Researcher: This site on a gammaproteobacterial Fic family protein mixes small nonpolar side chains and exposed backbone with charged groups. How does a minibinder cover the greasy parts without stranding a polar group away from water?

The target sequence is: MSFVLAKTRFYEVYGDQLNDRQARIVSRVFAEGRKGFEDGITTRKYEAITKCPNRTASRDLSDLIAKGIIIPLPDGGRTTRYELTMVEPALPGLMRK

The starting binder, 69 residues long, is: NEIREAIKSLKKALKILRKITLMLFKEMMKSGGSSSKRGEIYVPILKNLATAMSALRERIKELEKEANQ

Predicted complex (target, then binder):
């Protein structure tokens, strides 16, 4: 349930900010579930999924970064990986005892 | 009126945060990306900025719904 709610809230907040390519990569990450989030997004994955050249993928990813829709992961590889910024469920702490 | 002024102010703040976010990201990428020592500094800042922008967007959407009834 919370994953479905997170997806719904994500699109409420960001859905109108995405171009068709960006929407496709986001849809793929949600479709892959936990594995998609753990693997993250690379420029190469973006290119493969959206069928666009490197320069377009780099521009699209920079746009997502600027909008706060993805964030870079801190891992040490040569390739920067990004994760979706998760829209947290509102104040789950108030629901807990 | 008051709601529309709040929307305007939050959109201005969001635009500034987007600009800062992109500037910091580009600076990090010039210095070796998220895997560099500079990435250890910039990635947490970018994450905090993304969280703030997400909250602002949610609030703007809420206020826009109120303003449009």
């Amino acid at each position: 349930m919370s994953f479905v709610l997170a997806k719904t809230r994500f699109y409420e907040v960001y859905g109108d900010q995405l171009n068709d390519r960006q929407a496709r990569i986001v849809s793929r990450v949600f479709a892959e579930g936990r594995k998609g989030f753990e693997d993250g997004i690379t420029t190469r994955k973006y290119e493969a999924i959206t069928k666009c050249p490197n320069r377009t993928a780099s521009r699209d990813l920079s746009d997502l970064i600027a909008k706060g829709i993805i964030i870079p992961l801190p891992d040490g590889g040569r390739t920067t990986r990004y994760e979706l910024t998760m829209v947290e469920p509102a104040l789950p702490g108030l629901m807990r005892k | 009126n008051e709601i529309r002024e709040a929307i305007k102010s939050l959109k201005k703040a969001l635009k500034i945060l987007r600009k800062i976010t992109l500037m910091l990201f580009k600076e990090m990428m010039k210095s070796g990306g998220s895997s560099s020592k500079r990435g250890e500094i910039y990635v947490p800042i970018l994450k905090n900025l993304a969280t703030a922008m997400s909250a602002l967007r949610e609030r703007i959407k809420e206020l826009e719904k109120e303003a449009n009834q």

Modeller: It approaches the surface with two helices joined by a loop. All structures and binding effects here are computed predictions, with no experimental measurements behind them. Each mutant changes the binder and is compared with the baseline, the best design so far.

Researcher: What does L22A+K47R do? Binder Leu22, in the first helix, rests on target Ser62 and Ala66, and Lys47, in the second, on target Ile71.

Modeller: Predicted affinity increases, and this becomes the baseline. Ala22 only grazes target Ala66, while Arg47 keeps the Ile71 contact and adds a salt bridge to target Glu83. The charge pair may help, as may reduced crowding at position 22; their effects are not separated.

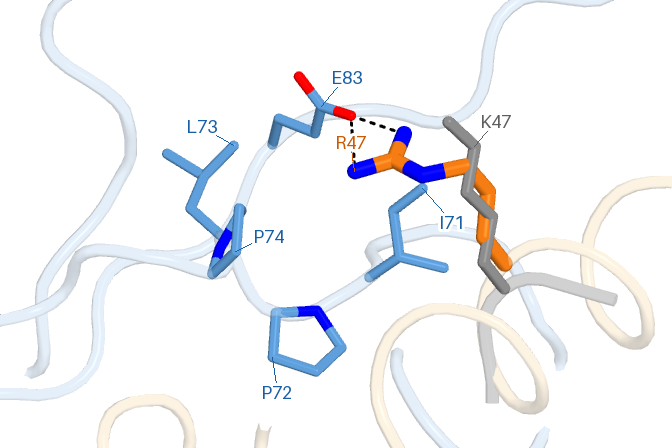
K47R beside target Ile71 and Glu83, with the old side chain gray, the new one orange and target residues blue. Each close-up shows one of several predicted models, with close polar atoms joined by dashes; a bond that most other predictions lack is treated as absent in the text.

Researcher: And T21M+A50D? Binder Thr21 touches target Ile65 and Ala66, while Ala50, in the second helix, sits against target Gly68 and Ile71.

Modeller: Predicted binding is greatly reduced, and no reliable bound arrangement emerges. Aspartate may bury a charge in a tight space, or methionine may be too long. Neither change is kept.

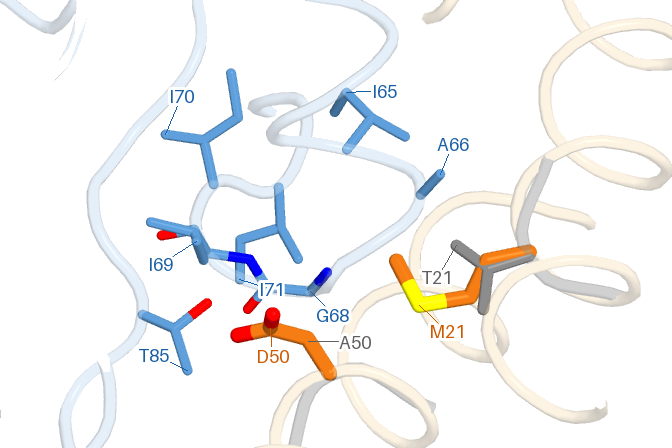
T21M+A50D laid onto the baseline pose, near target Ile65, Ala66, Gly68 and Ile71.

Researcher: What about A22V+A55D? Binder Ala22 brushes target Ala66, and Ala55 in the second helix has no stable partner.

Modeller: Predicted affinity decreases sharply, so the baseline stays. Val22 sits against target Ala66, but binder Arg18 and Thr21 lose their packing there, and Arg18 also leaves target Lys67. The branched valine may prop the helix away, though the new aspartate could contribute.

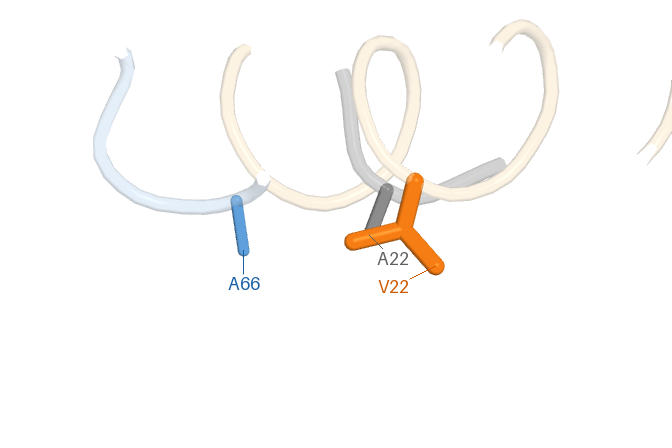
A22V next to target Ala66.

Researcher: In M28F+R59L, binder Met28 starts on target Pro72, and binder Arg59 makes no lasting contact. What happens?

Modeller: Predicted binding is essentially unchanged, and the pair is not adopted. Phe28 reaches target Thr80 as well as Pro72, and the binder loop gains hydrogen bonds to target Gly76 and Thr80. There seems to be room for a ring here, but extra contacts need not bring a net gain.

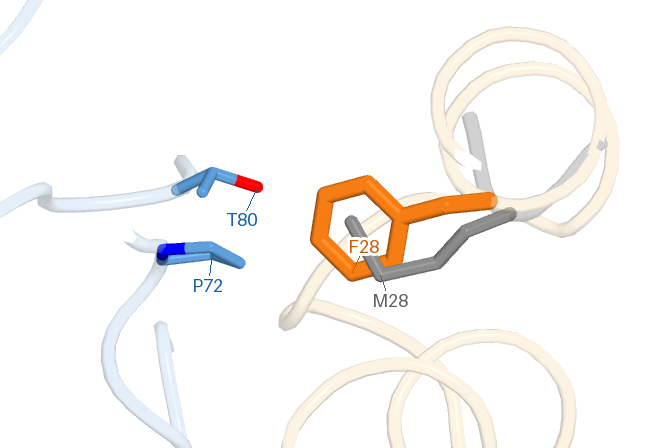
M28F with target Pro72 and Thr80.

Researcher: How does T21L+M53Y fare? Binder Thr21 lies on target Ile65 and Ala66, and binder Met53 along target Lys67.

Modeller: It is predicted to impair binding severely and is dropped. The binder has no convincing placement. Both replacements are bulkier, so either might keep it from settling against this target helix.

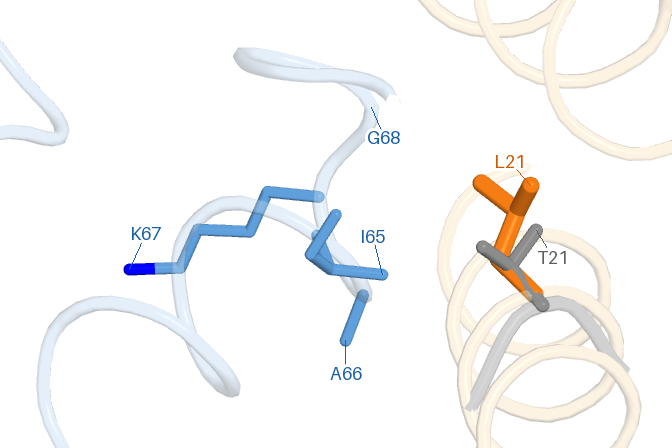
T21L superimposed on the baseline pose, near target Ile65, Ala66 and Lys67.

Researcher: F25L+M53R changes that same methionine, along with binder Phe25, which contacts target Ile65 and Tyr82. What follows?

Modeller: A large decrease in predicted affinity, with no dependable model of the complex, so the baseline holds. Leucine lacks the ring's broad packing surface, and arginine would put a positive charge near target Lys67. Either could be responsible.

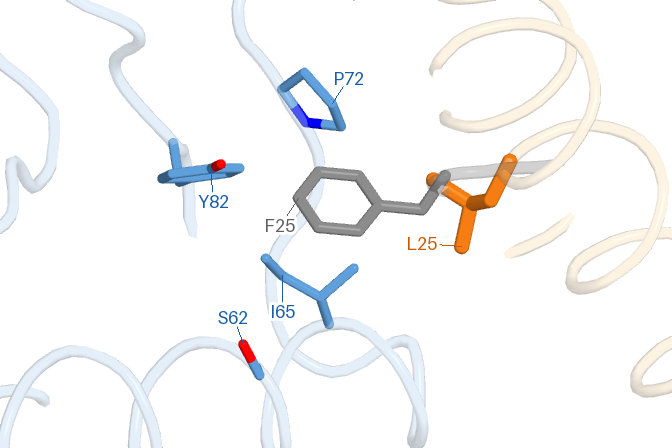
F25L among target Ser62, Ile65, Pro72 and Tyr82.

Researcher: What of R47K+A52E? Binder Arg47 touches target Ile71 and pairs with Glu83; binder Ala52 has no regular contact.

Modeller: Predicted binding is much reduced, the placement is uncertain, and the mutant is set aside. Lysine may pair less well with target Glu83, but the starting design has a modelled interface with Lys47. That casts suspicion on the new glutamate too, though the contacts do not explain how it would act.

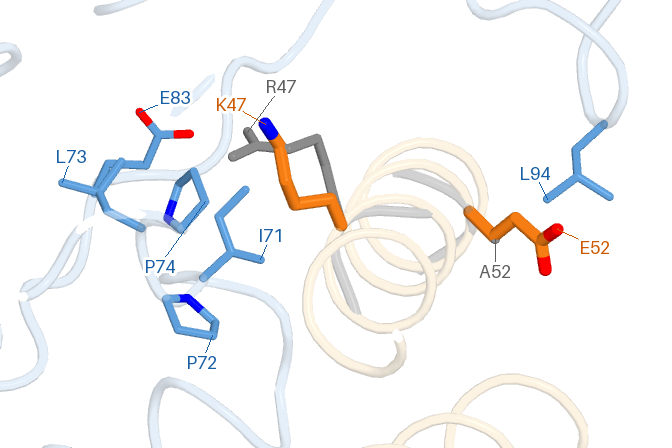
R47K+A52E laid onto the baseline pose, with target Ile71, Glu83 and Leu94.

Researcher: And R47Y+A50T? Both binder residues touch target Ile71, with Arg47 also reaching target Glu83 and Ala50 target Gly68.

Modeller: Predicted affinity decreases steeply, leaving no trustworthy pose and the same baseline. Tyrosine cannot form the salt bridge, and threonine branches close to the backbone, where there may be room only for a methyl group.

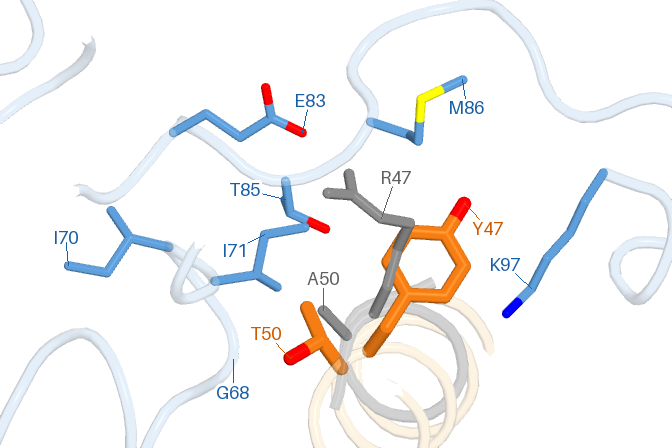
R47Y+A50T near target Gly68, Ile71, Glu83 and Thr85.

Researcher: What if those same contacts are altered with R47M+A50Y?

Modeller: That is also predicted to impair binding greatly, and it is discarded without a well-defined complex. Methionine is long but uncharged, so it cannot replace the pairing with target Glu83. A tyrosine ring probably overfills the alanine's space.

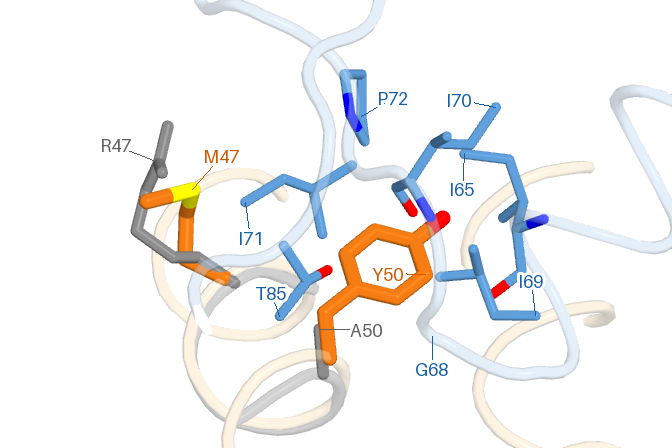
R47M+A50Y overlaid on the baseline pose, around target Gly68, Ile71 and Thr85.

Researcher: And R47H+A50L, again at the pair facing target Gly68, Ile71 and Glu83?

Modeller: Predicted binding is strongly reduced, with no credible docking, so neither change stays. Histidine is shorter than arginine and mostly neutral. Leucine is nonpolar like alanine, so any harm it does probably comes from size.

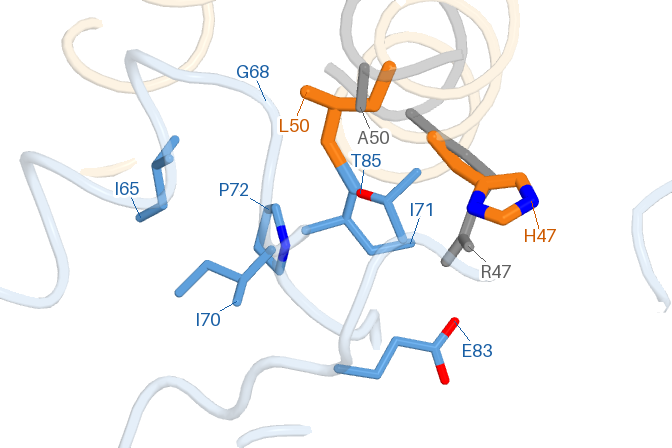
R47H+A50L with target Gly68, Ile71 and Glu83.

Researcher: A50H+K61H replaces the alanine on target Gly68 and Ile71, plus binder Lys61, which forms a salt bridge with target Asp16. What is the result?

Modeller: Predicted affinity decreases markedly, and the baseline stands. His50 keeps the packing and hydrogen-bonds to target Thr85 and the Gly68 backbone. However, His61 loses the salt bridge, binder Arg18 leaves target Gln17 and Lys67, and binder Thr21 leaves target Ala66. A larger residue at 50 may gain local contacts while displacing the other helix.

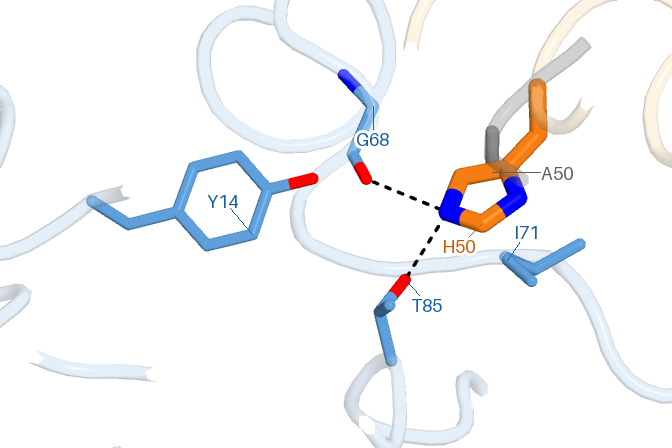
A50H among target Tyr14, Gly68, Ile71 and Thr85.

Researcher: What about S34K+R57I? Ser34, in the binder loop, hydrogen-bonds to the backbone of target Leu73. Binder Arg57 lies against target Val13 and Gln17, bonds to the Val13 backbone and pairs with Asp16.

Modeller: The pair is predicted to improve binding and joins the baseline. Lys34 only skims target Gly76 and Arg78, while Ile57 nestles against target Val13 and Tyr14. A compact hydrocarbon may suit that patch better than polar bonds that compete with water, although the loop change could share the credit.

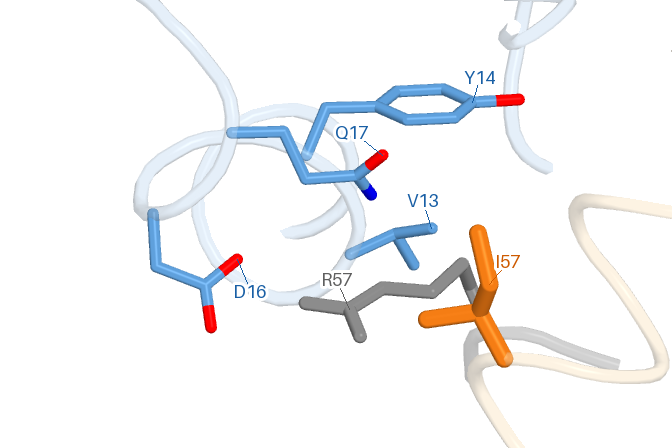
R57I beside target Val13, Tyr14, Asp16 and Gln17.

Researcher: How does R18Q+S35N compare? Binder Arg18 hydrogen-bonds to target Gln17 and touches Ala66 and Lys67; Ser35 in the binder loop now has no consistent partner.

Modeller: Predicted affinity stays about level, and so the baseline remains. Gln18 keeps the packing without the hydrogen bond, Asn35 stays unengaged, and binder Lys61 loses a bond to the backbone of target Glu12. Packing may matter more than charge at position 18.

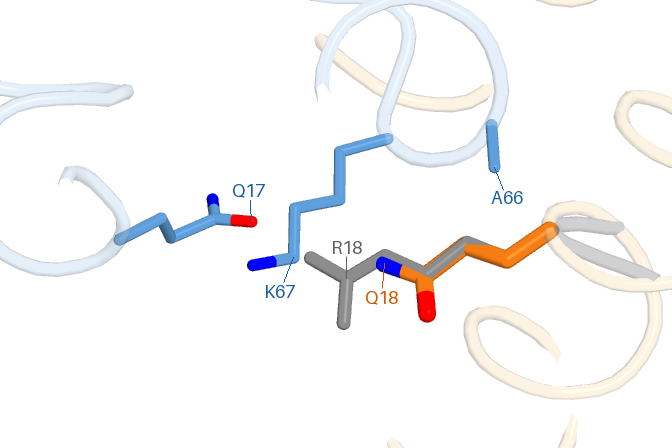
R18Q with target Gln17, Ala66 and Lys67.

Researcher: And K34A+E58L? Binder Lys34 lightly touches target Gly76 and Arg78, while binder Glu58 pairs with target Arg9 and rests on Val13.

Modeller: Predicted binding is about the same, and neither change is retained. Ala34 brushes target Pro72, Leu73 and Pro74; Leu58 keeps only the Val13 contact. Nonpolar packing may offset the lost salt bridge, and the loop lysine looks dispensable.

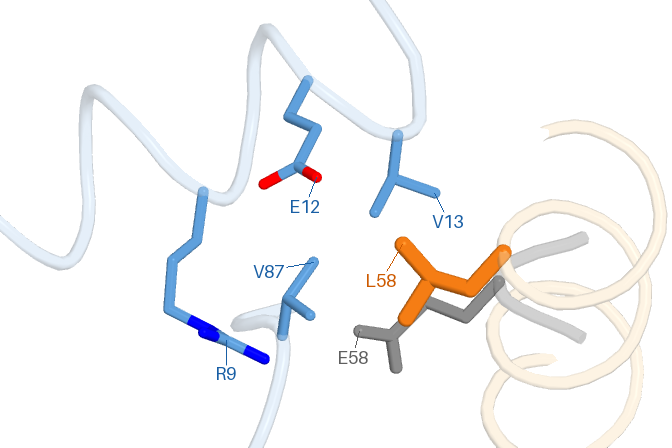
E58L near target Arg9, Glu12, Val13 and Val87.

Researcher: R18Q+S54Q revisits the arginine on target Gln17, Ala66 and Lys67, and changes binder Ser54, which just reaches target Val13, Tyr14 and Val87. What happens?

Modeller: Predicted affinity hardly moves, so the baseline is kept. Gln18 again holds target Ala66 and Lys67, and Gln54 leans on target Val87. That added contact seems to offer little in this setting.

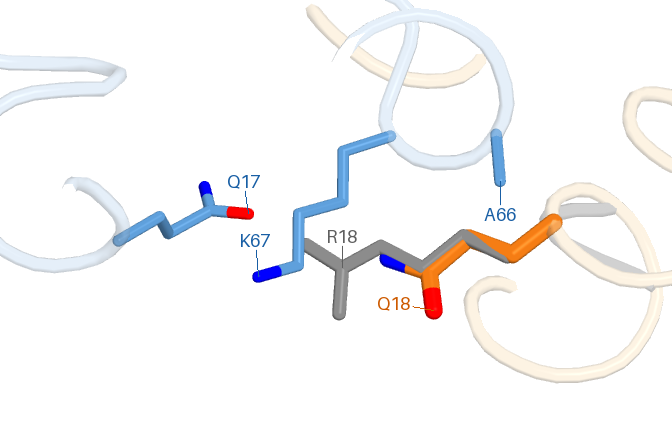
R18Q facing target Gln17, Ala66 and Lys67.

Researcher: What does V43F+S54W do? It alters the same lightly engaged serine and binder Val43, which covers target Pro72 and Pro74.

Modeller: It is predicted to impair binding heavily and is rejected, with no clear bound position. Either large ring could hold the second helix off the surface.

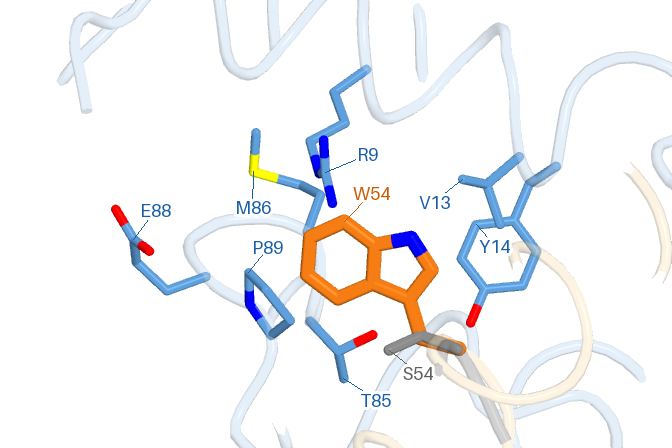
S54W near target Val13, Tyr14, Met86 and Glu88.

Researcher: And S54Q+E58I? Binder Ser54 grazes target Val13, Tyr14 and Val87, and binder Glu58 contacts target Arg9 and Val13.

Modeller: Predicted binding is improved, and both changes are carried forward. Gln54 fits against target Tyr14 and Val87 and hydrogen-bonds to Tyr14 and the Met86 backbone. Ile58 covers target Val13 without the salt bridge. Since S54Q brings no gain alongside R18Q, isoleucine may help directly or let the glutamine settle into these bonds.

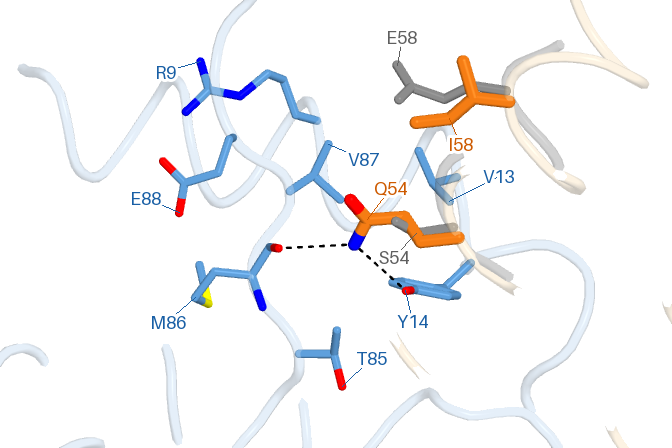
S54Q+E58I with target Val13, Tyr14, Met86 and Val87.

Researcher: What about E2P+E40K? These binder glutamates, one in each helix, have no persistent target contacts.

Modeller: Predicted binding is effectively unchanged, and the baseline stays. Neither new residue engages the target, which probably explains the indifference, though binder Gln54 gains a hydrogen bond to the backbone of target Glu88.

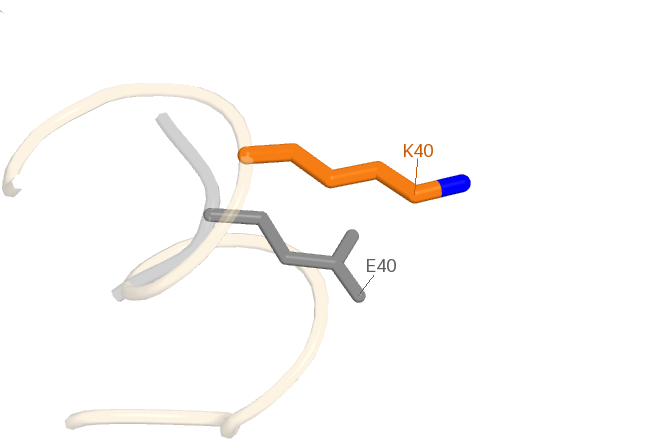
E40K, with no target residue near enough to draw.

Researcher: How does T21I+M29F do? Binder Thr21 meets target Ile65 and Ala66, and binder Met29 faintly touches target Thr80 and Tyr82.

Modeller: Predicted affinity decreases, so both are left out. Ile21 keeps the same partners, Phe29 only brushes target Thr80, and binder Phe25 loses its contact with target Ser62. Extra bulk at either position may shift the first helix.

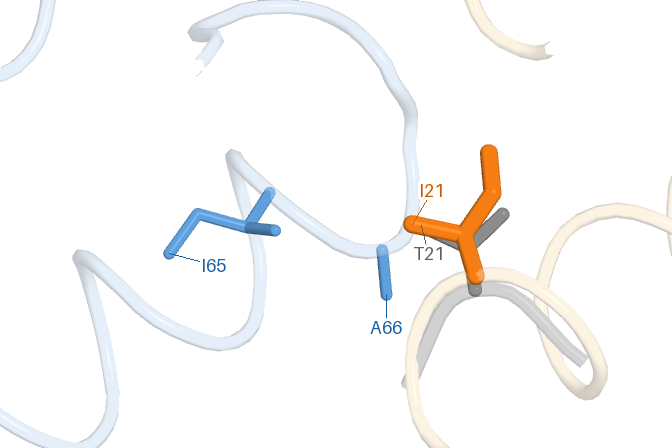
T21I against target Ile65 and Ala66.

Researcher: Which design is best overall?

Modeller: The one carrying L22A+S34K+K47R+S54Q+R57I+E58I. Its predicted binding is greatly improved over the start, and its interface is modelled with confidence.

Its sequence is: NEIREAIKSLKKALKILRKITAMLFKEMMKSGGKSSKRGEIYVPILRNLATAMQALIIRIKELEKEANQ

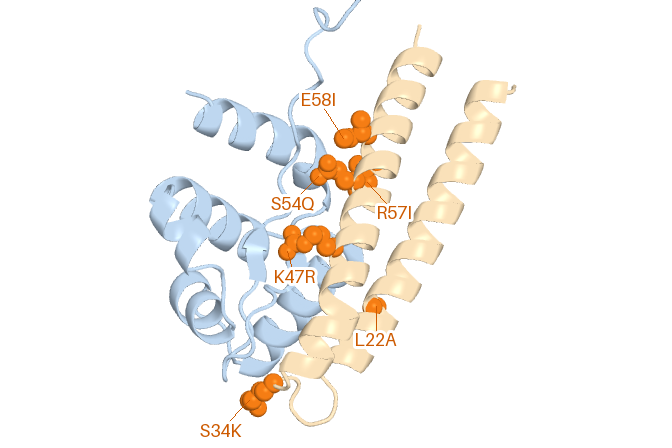
The whole final complex, with the target pale blue, the binder pale orange and side chains that differ from the start as orange spheres.

Researcher: What does this target want from a binder?

Modeller: The predictions favor a close fit, with small binder residues at 21, 22 and 50 against target Ile65, Ala66, Gly68 and Ile71. Around them, binder Phe25 supplies a ring for target Ile65 and Tyr82, nonpolar Met28, Val43 and Leu46 cover target Pro72 and Pro74, and the long chains of binder Arg18 and Met53 lie on target Lys67.

They also favor isoleucines at binder 57 and 58 over the target's Val13 and Tyr14 patch, a hydrogen-bonding glutamine at 54 beside them, and positive Arg47 and Lys61 opposite target Glu83 and Asp16. They argue against extra bulk at 21, 22 and 50, large rings at 43, 53 and 54, and giving up Phe25 or Arg47. Because the changes come in pairs, each warning is an inference, most consistently supported at Ala50.